Target, a SiaC family regulatory phosphoprotein domain-containing protein from Cytophagales: MLRPLHLERKPDTPAVKFDLNGTLSVAGRSLPENAESFYKPLIDWVDRYADTAEPAVTVLTIELEYFNSSSVKQILMILLKLEELHRKEGKEVQVIWSYNQDDELMEMKGREMESLIDLPFSMQAYSL

Starting binder, a nanobody of 112 residues: EVQLVESGGGLVQAGGSLRLSCVASGITSNGNNQAWYRQPPGNERDWVATIILEFPIYADSVKGRFTVSRDNAKNTLYLQMNSLEPEDTATYYCWDRKNKIWGQGTLVTVSS

Predicted complex (target, then binder):
Amino acid sequence: MLRPLHLERKPDTPAVKFDLNGTLSVAGRSLPENAESFYKPLIDWVDRYADTAEPAVTVLTIELEYFNSSSVKQILMILLKLEELHRKEGKEVQVIWSYNQDDELMEMKGREMESLIDLPFSMQAYSL
Amino acid sequence: EVQLVESGGGLVQAGGSLRLSCVASGITSNGNNQAWYRQPPGNERDWVATIILEFPIYADSVKGRFTVSRDNAKNTLYLQMNSLEPEDTATYYCWDRKNKIWGQGTLVTVSS
Repeated sequence: MLRPLHLERKPDTPAVKFDLNGTLSVAGRSLPENAESFYKPLIDWVDRYADTAEPAVTVLTIELEYFNSSSVKQILMILLKLEELHRKEGKEVQVIWSYNQDDELMEMKGREMESLIDLPFSMQAYSL
Repeated sequence: EVQLVESGGGLVQAGGSLRLSCVASGITSNGNNQAWYRQPPGNERDWVATIILEFPIYADSVKGRFTVSRDNAKNTLYLQMNSLEPEDTATYYCWDRKNKIWGQGTLVTVSS
């Protein structure tokens, strides 16, 4: 039986809150020493969730202050799994890309992800 | 109209190798949006490998044995399958994510 996945934020790894009600979030900084190892539980969780998802709507919020190049592949893997869910009858997935309004690079990275992934993105600027 | 045609399937002994090809034709193929799936006999279609942008991404069951690649000049997606096992027996399909189009499939049979 799938259970919620919650990881606390650390200086170099993001907070994670993946709930069975379809509210998913990743927030903080992604500079893991081994990105594959850090993200494997997240990818495995999403894979199981996409197979058995009960909610009609899933919302993934990505609010990263920074992520390194090794994290790019892992984030794409999560998004691709959610693409498969989005294609299922009666299912919808939405991505919220949340970024500091002054961080033009992070905004551009979100738009690049949007162009690669067949999911609706909502680009959400915030101020500090 | 985008059309995908797989080839390269056949009968091979365990431990052997095969290379599958998926040729795309039509107005919108660019290769960054294509994947390999497989359907074992009597089972659902399972994801095998995806190439997105320049990242090859693999299912755990094939990692280290299979290699996905693309020749953009030939508009062809490849799946090099090494160290084949009987459980790799399946019909292999090419999928285009943007156009939501499947190929017709190519049968791979791995005998023990």

The site lies along the target's helices and an adjoining loop. It mixes hydrophobic residues, such as Leu76, Met77, Leu80 and Leu116, with charged ones, such as Lys73, Glu83 and Asp118. The nanobody meets it mainly through CDR2 and CDR3, two of its three binding loops. Residues are numbered sequentially along each chain, with no antibody numbering scheme.

All structures and binding outcomes here are computed, and none has been measured. Each trial makes one mutation in the reference, the best design up to that point, and is compared with it.

Problem: Trial 1 makes R97F in the binder's CDR3, exchanging a positive side chain for an aromatic ring. What happens to predicted affinity?

Solution: It is far lower, and the starting design remains the reference. Arg97 lies against the target's Leu80, forms a salt bridge with Glu83 and hydrogen-bonds to the backbone of Leu116. The mutant cannot be placed reliably on the target. Phenylalanine can make neither polar interaction, which may be the cause.

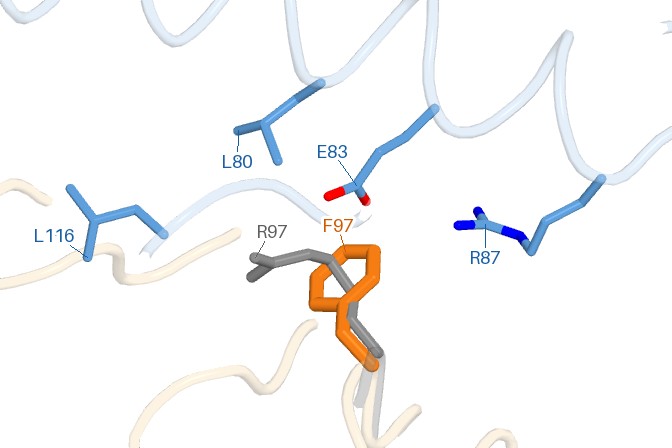
R97F laid onto the earlier pose, with the old side chain gray, the new one orange and the target's Leu80, Glu83, Arg87 and Leu116 blue. Only one of the repeated predictions is pictured each time, with dashes for its possible hydrogen bonds; some don't hold up in repeat predictions, and the text doesn't count them.

Problem: Trial 2 makes R97H, placing a small, polar ring at the same position. How does it compare?

Solution: Predicted affinity is higher, and this design becomes the reference. His97 gives up arginine's contacts with the target's Leu80, Glu83 and Leu116 and rests against Asp118. The contacts alone do not explain why this trade is favorable.

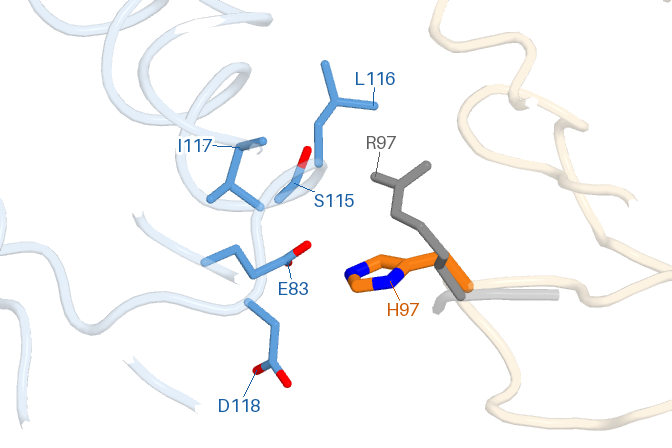
R97H near the target's Glu83, Leu116 and Asp118, with the old binder laid onto the new pose.

Problem: Trial 3 makes N33R in CDR1. What does a longer, positive side chain do here?

Solution: It gives a far better predicted binder, which becomes the reference. Asn33 hydrogen-bonds to the backbone of the target's Leu116. Arg33 keeps that bond, lies along Leu116 and forms a salt bridge with Glu83, while the binder's His97 gains a hydrogen bond to Asp118. Arginine's reach and charge probably let it pair with the acid that Arg97 once engaged.

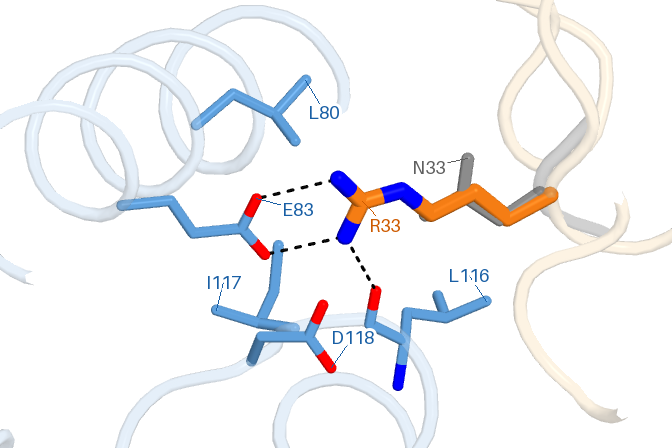
N33R with the target's Leu80, Glu83, Leu116 and Asp118.

Problem: Trial 4 makes F55E in CDR2. What follows when an aromatic ring becomes an acid?

Solution: Predicted affinity is about the same, so the reference stands. Phe55 touches the target's Val72, Lys73 and Leu76. Glu55 retains only Lys73, without a salt bridge, and the binder's Leu53 picks up Glu112. The ring appears dispensable, though the new contact may offset some loss.

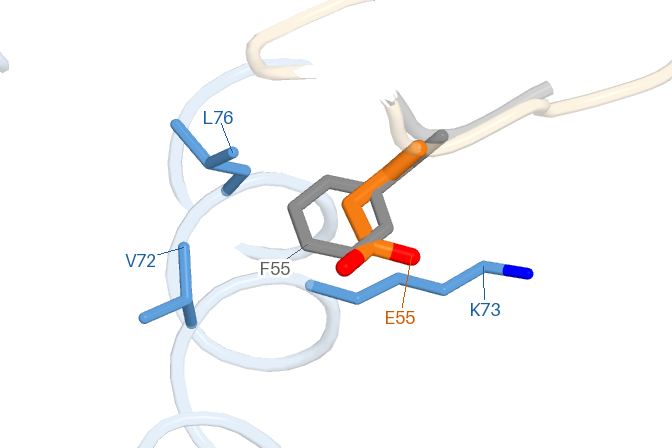
F55E with the target's Val72, Lys73 and Leu76.

Problem: Trial 5 makes I52G, removing a CDR2 side chain altogether. How does the design fare?

Solution: Predicted affinity is far lower, and the mutation is dropped. Ile52 sits against the target's Leu76, Leu80 and Leu116, whereas the glycine version has no dependable bound arrangement. Glycine probably leaves this hydrophobic patch unfilled and may also loosen the loop.

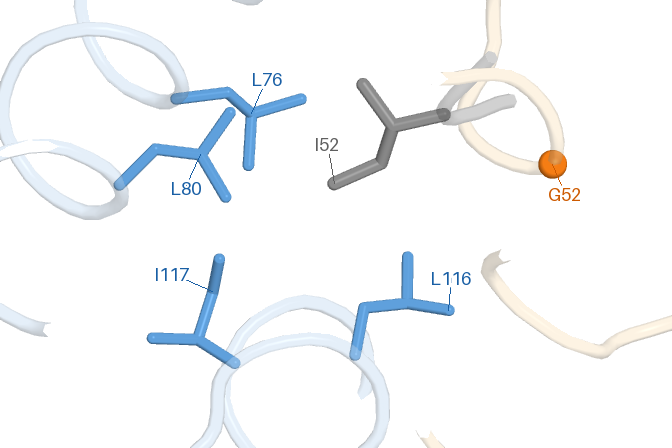
I52G with the target's Leu76, Leu80, Leu116 and Ile117.

Problem: Trial 6 makes R33W in CDR1. How does a bulky aromatic compare with arginine?

Solution: The mutant is a far poorer predicted binder, so Arg33 stays. With tryptophan, the complex is too uncertain to assign contacts. Its rigid, neutral ring cannot reproduce arginine's salt bridge to the target's Glu83 and may fit badly beside Leu116.

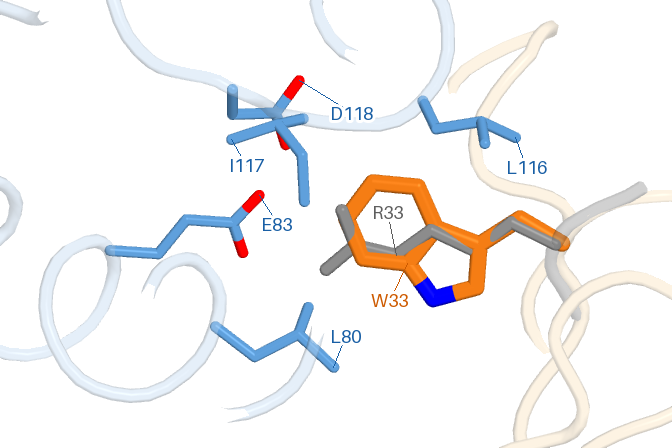
R33W laid onto the earlier pose, near the target's Glu83, Leu116 and Asp118.

Problem: Trial 7 makes I52F, keeping this CDR2 position hydrophobic while enlarging it. What is the result?

Solution: Predicted affinity is far lower, and Ile52 is retained. Phe52 keeps the target's Leu76 and Leu116 but trades Leu80 for Ile117. Elsewhere in the binder, Trp47 meets Leu80 and Phe55 loses Leu76. This rearrangement suggests that the ring disturbs a close fit, so shape seems to matter as well as hydrophobicity.

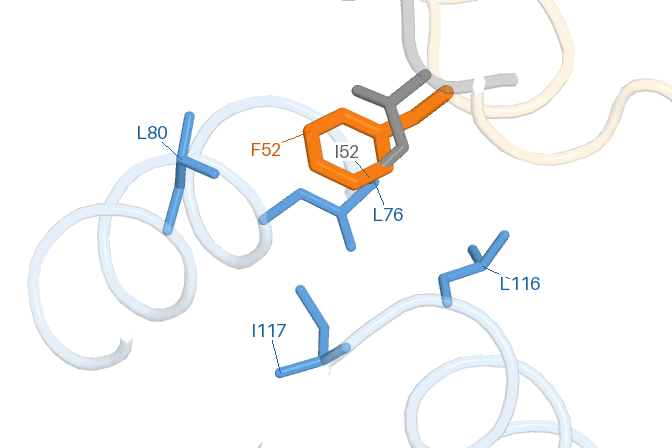
I52F with the target's Leu76, Leu80, Leu116 and Ile117.

Problem: Trial 8 makes H97Y in CDR3. What comes of exchanging one polar ring for a larger one?

Solution: Predicted affinity hardly changes, and the reference keeps His97. Both residues lie against the target's Leu116 and Asp118 and hydrogen-bond to the latter, tyrosine through the target's backbone. The binder's Lys100 loses its salt bridge to Asp118, while Leu53 gains contact with Glu112. A ring that can hydrogen-bond seems to suit this spot.

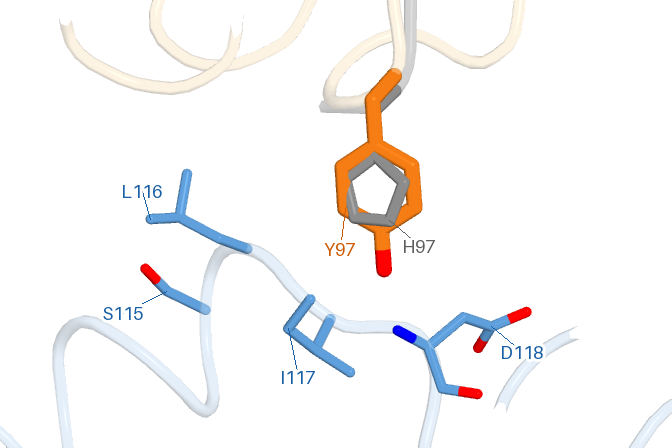
H97Y with the target's Ser115, Leu116, Ile117 and Asp118.

Problem: Trial 9 makes I52K, introducing a flexible, positive side chain into CDR2. Which way does the prediction move?

Solution: This is a far poorer predicted binder, and the reference is unchanged. Isoleucine's contacts with the target's Leu76, Leu80 and Leu116 give way to an unreliable model of the complex. Burying a charge among leucines is likely to be costly.

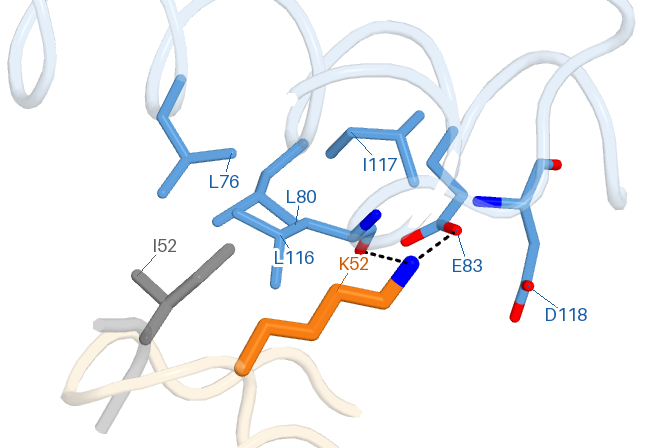
I52K with the target's Leu76, Leu80, Glu83 and Leu116.

Problem: Trial 10 makes H97I in CDR3. How does a branched hydrocarbon compare with histidine?

Solution: Predicted affinity is lower, so histidine stays. Ile97 only grazes the target's Leu116 and Asp118, and the hydrogen bond to Asp118 disappears. The binder's Asn32 gains contact with Leu116, but that apparently does not make up for the looser fit and missing bond.

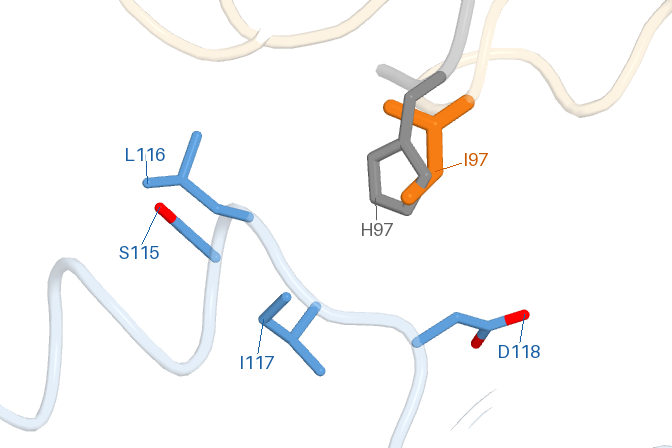
H97I with the target's Ser115, Leu116, Ile117 and Asp118.

Problem: Trial 11 makes I52Y, giving this CDR2 position a ring with a hydroxyl group. What is the effect?

Solution: Predicted affinity is far lower, and the mutation is discarded. No trustworthy placement emerges for the tyrosine version. Together with the glycine, phenylalanine and lysine results, this suggests that the target's Leu76, Leu80 and Leu116 favor a nonpolar side chain of about isoleucine's size.

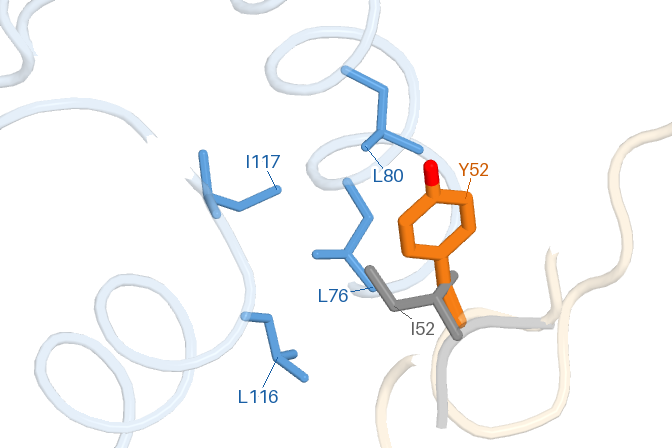
I52Y with the target's Leu76, Leu80, Leu116 and Ile117.

Problem: Trial 12 makes R33D in CDR1. What does reversing the charge do?

Solution: It yields a far poorer predicted binder, leaving the reference in place. The nanobody adopts a different pose, in which Asp33 makes a backbone hydrogen bond with the target's Tyr66 and a salt bridge with Lys109. Arginine's links to Glu83 and Leu116 are gone. An acid facing Glu83 would be repelled, which may explain the move.

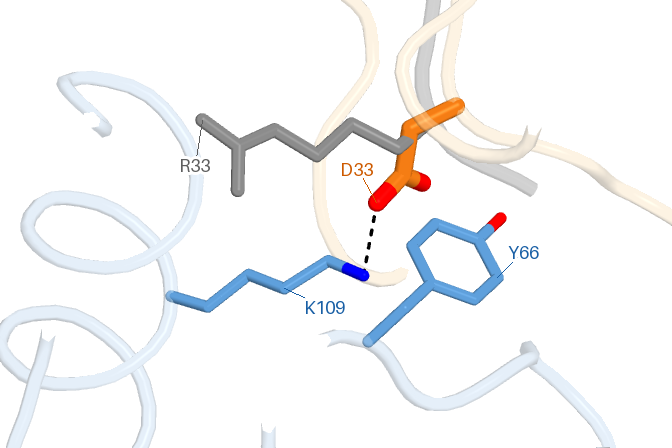
R33D with the target's Tyr66 and Lys109, with the old binder laid onto the new pose.

Problem: Trial 13 makes F55D, placing a short acid in CDR2. How does it fare?

Solution: Predicted affinity is lower, and Phe55 is kept. Like glutamate in trial 4, aspartate touches the target's Lys73 and loses Val72 and Leu76, but this time the binder's Leu53 gains nothing. That difference, or aspartate's shorter chain, may be why the two acids fare differently.

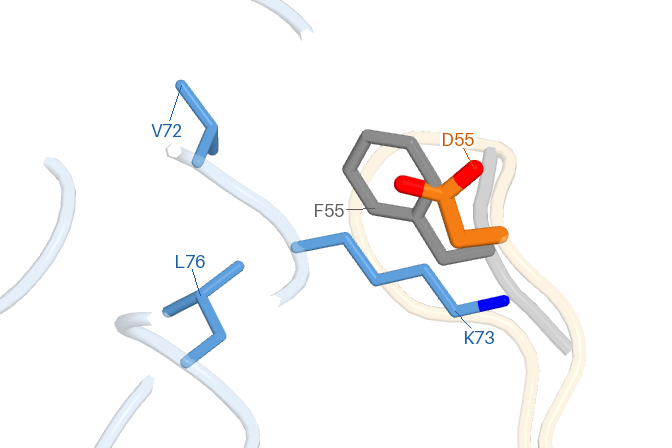
F55D with the target's Val72, Lys73 and Leu76.

Problem: Trial 14 makes I57F, enlarging a hydrophobic side chain in CDR2. What happens to predicted affinity?

Solution: It is higher, and the mutant becomes the reference. In the previous reference, Ile57 only brushes the target's Lys73, Met77 and Leu80. Phe57 lies firmly against these and Leu76, although the binder's Phe55 loses Leu76. The broad ring probably covers helical surface that isoleucine can hardly reach.

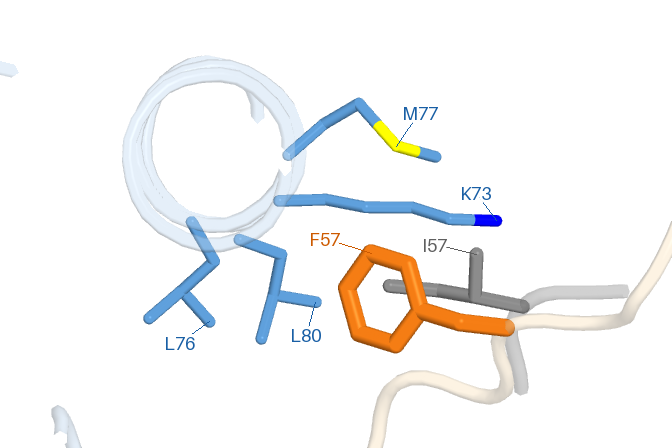
I57F with the target's Lys73, Leu76, Met77 and Leu80.

Problem: Trial 15 makes K100R in CDR3. What follows from swapping one positive residue for another?

Solution: The two designs are comparable predicted binders, so Lys100 stays. Either side chain forms a salt bridge with the target's Asp118, and arginine adds no new partner, which probably accounts for the tie.

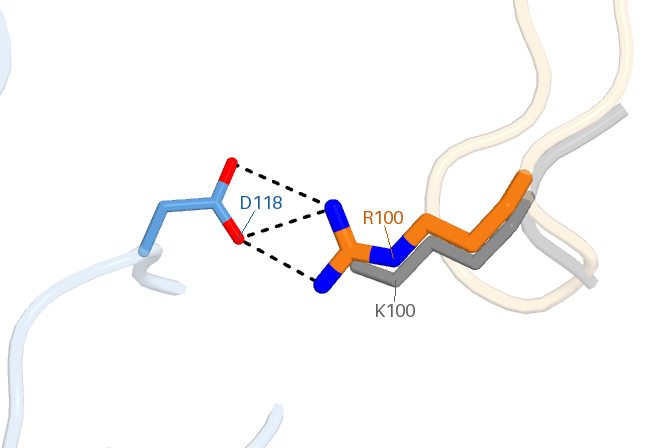
K100R with the target's Asp118.

Problem: Trial 16 makes R33W in CDR1, now in a reference carrying Phe57. How does tryptophan fare in this setting?

Solution: Predicted affinity is again far lower, and the reference holds. Arg33 links the target's Glu83 and Leu116, while the tryptophan version still lacks a credible bound structure. The extra hydrophobic contact at binder position 57 apparently cannot compensate.

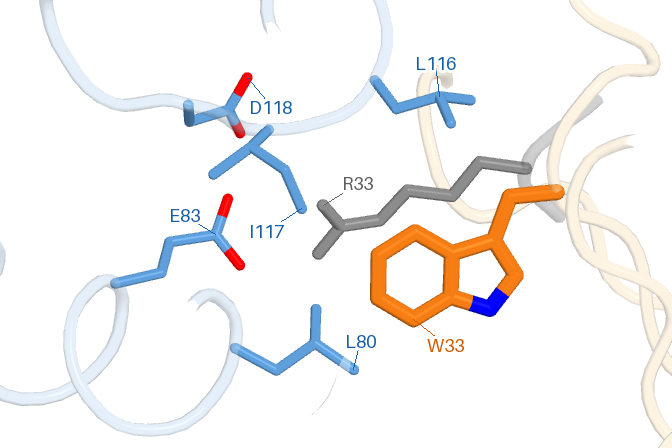
R33W with the target's Leu80, Glu83, Leu116 and Asp118.

Problem: Trial 17 makes N32Q, lengthening a CDR1 amide by one carbon. What is the result?

Solution: Predicted affinity is essentially level, and Asn32 remains. Asparagine skims the target's Leu116, and glutamine skims both Leu116 and Glu112. Such light contact suggests that neither contributes much.

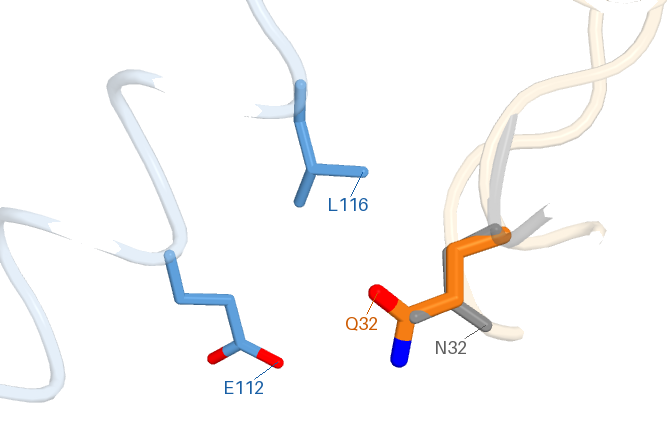
N32Q with the target's Glu112 and Leu116.

Problem: Trial 18 makes Q34N, shortening a CDR1 amide by one carbon. How does it compare?

Solution: The mutant is a similar predicted binder and is not carried forward. Neither side chain keeps a consistent contact with the target, which fits the outcome. The binder's Phe55 regains the target's Leu76 with no clear benefit.

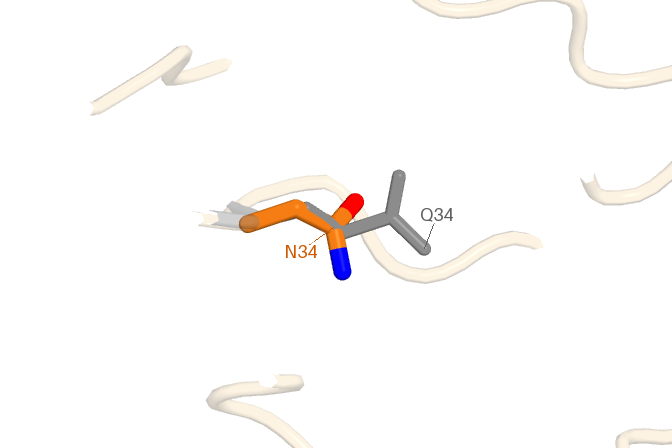
Q34N in the binder, with no target residue close enough to be drawn.

Problem: Trial 19 makes H97V, putting a small, branched side chain in CDR3. What is the effect?

Solution: Predicted affinity is lower, so His97 is retained. Valine loses histidine's hold on the target's Leu116 and Asp118 and finds no stable partner. In the binder, Arg33 no longer lies along Leu116 and Lys100 loses its salt bridge, although Phe55 regains Leu76. As with isoleucine, the lack of a polar ring seems to loosen this end of the interface.

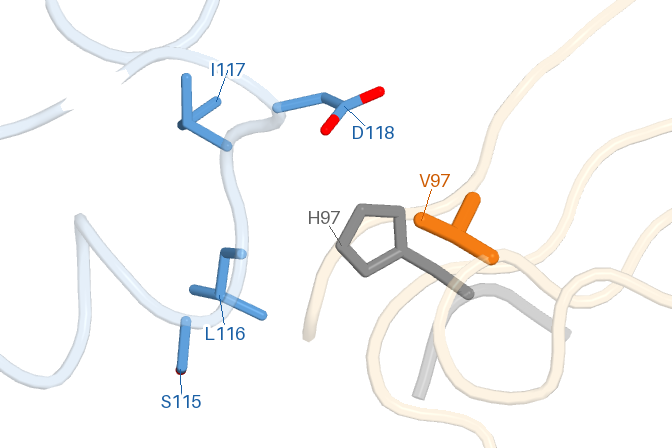
H97V with the target's Ser115, Leu116, Ile117 and Asp118.

The best design overall comes from trial 14 and carries N33R, I57F and R97H. It is a far better predicted binder than the starting design, and its interface is modelled with confidence.

Final sequence: EVQLVESGGGLVQAGGSLRLSCVASGITSNGNRQAWYRQPPGNERDWVATIILEFPFYADSVKGRFTVSRDNAKNTLYLQMNSLEPEDTATYYCWDHKNKIWGQGTLVTVSS

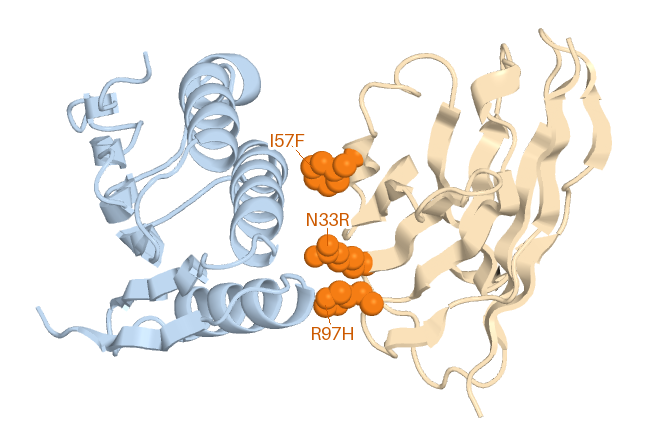
The final complex, with the target pale blue, the binder pale orange and the side chains that differ from the start shown as orange spheres.

Against this target, the predictions favor a closely fitted hydrophobic center with polar anchors beside it. In the center, binder position 52 does best with isoleucine against the target's Leu76, Leu80 and Leu116, and position 57 benefits from phenylalanine spread across Lys73, Leu76, Met77 and Leu80. The binder's Leu53 and Phe55 extend this contact to Leu116 and to Val72 and Lys73, respectively, though position 55 also tolerates glutamate.

For the anchors, the predictions favor arginine at binder position 33, joining the target's Glu83 and the Leu116 backbone, and a hydrogen-bonding ring at 97, histidine or tyrosine, beside Asp118. Lysine and arginine at 100 pair with Asp118 about equally well, and the amide swaps at 32 and 34 make little difference. The predictions disfavor glycine, lysine or an aromatic ring at 52, tryptophan or aspartate at 33, aspartate at 55, and purely nonpolar side chains at 97.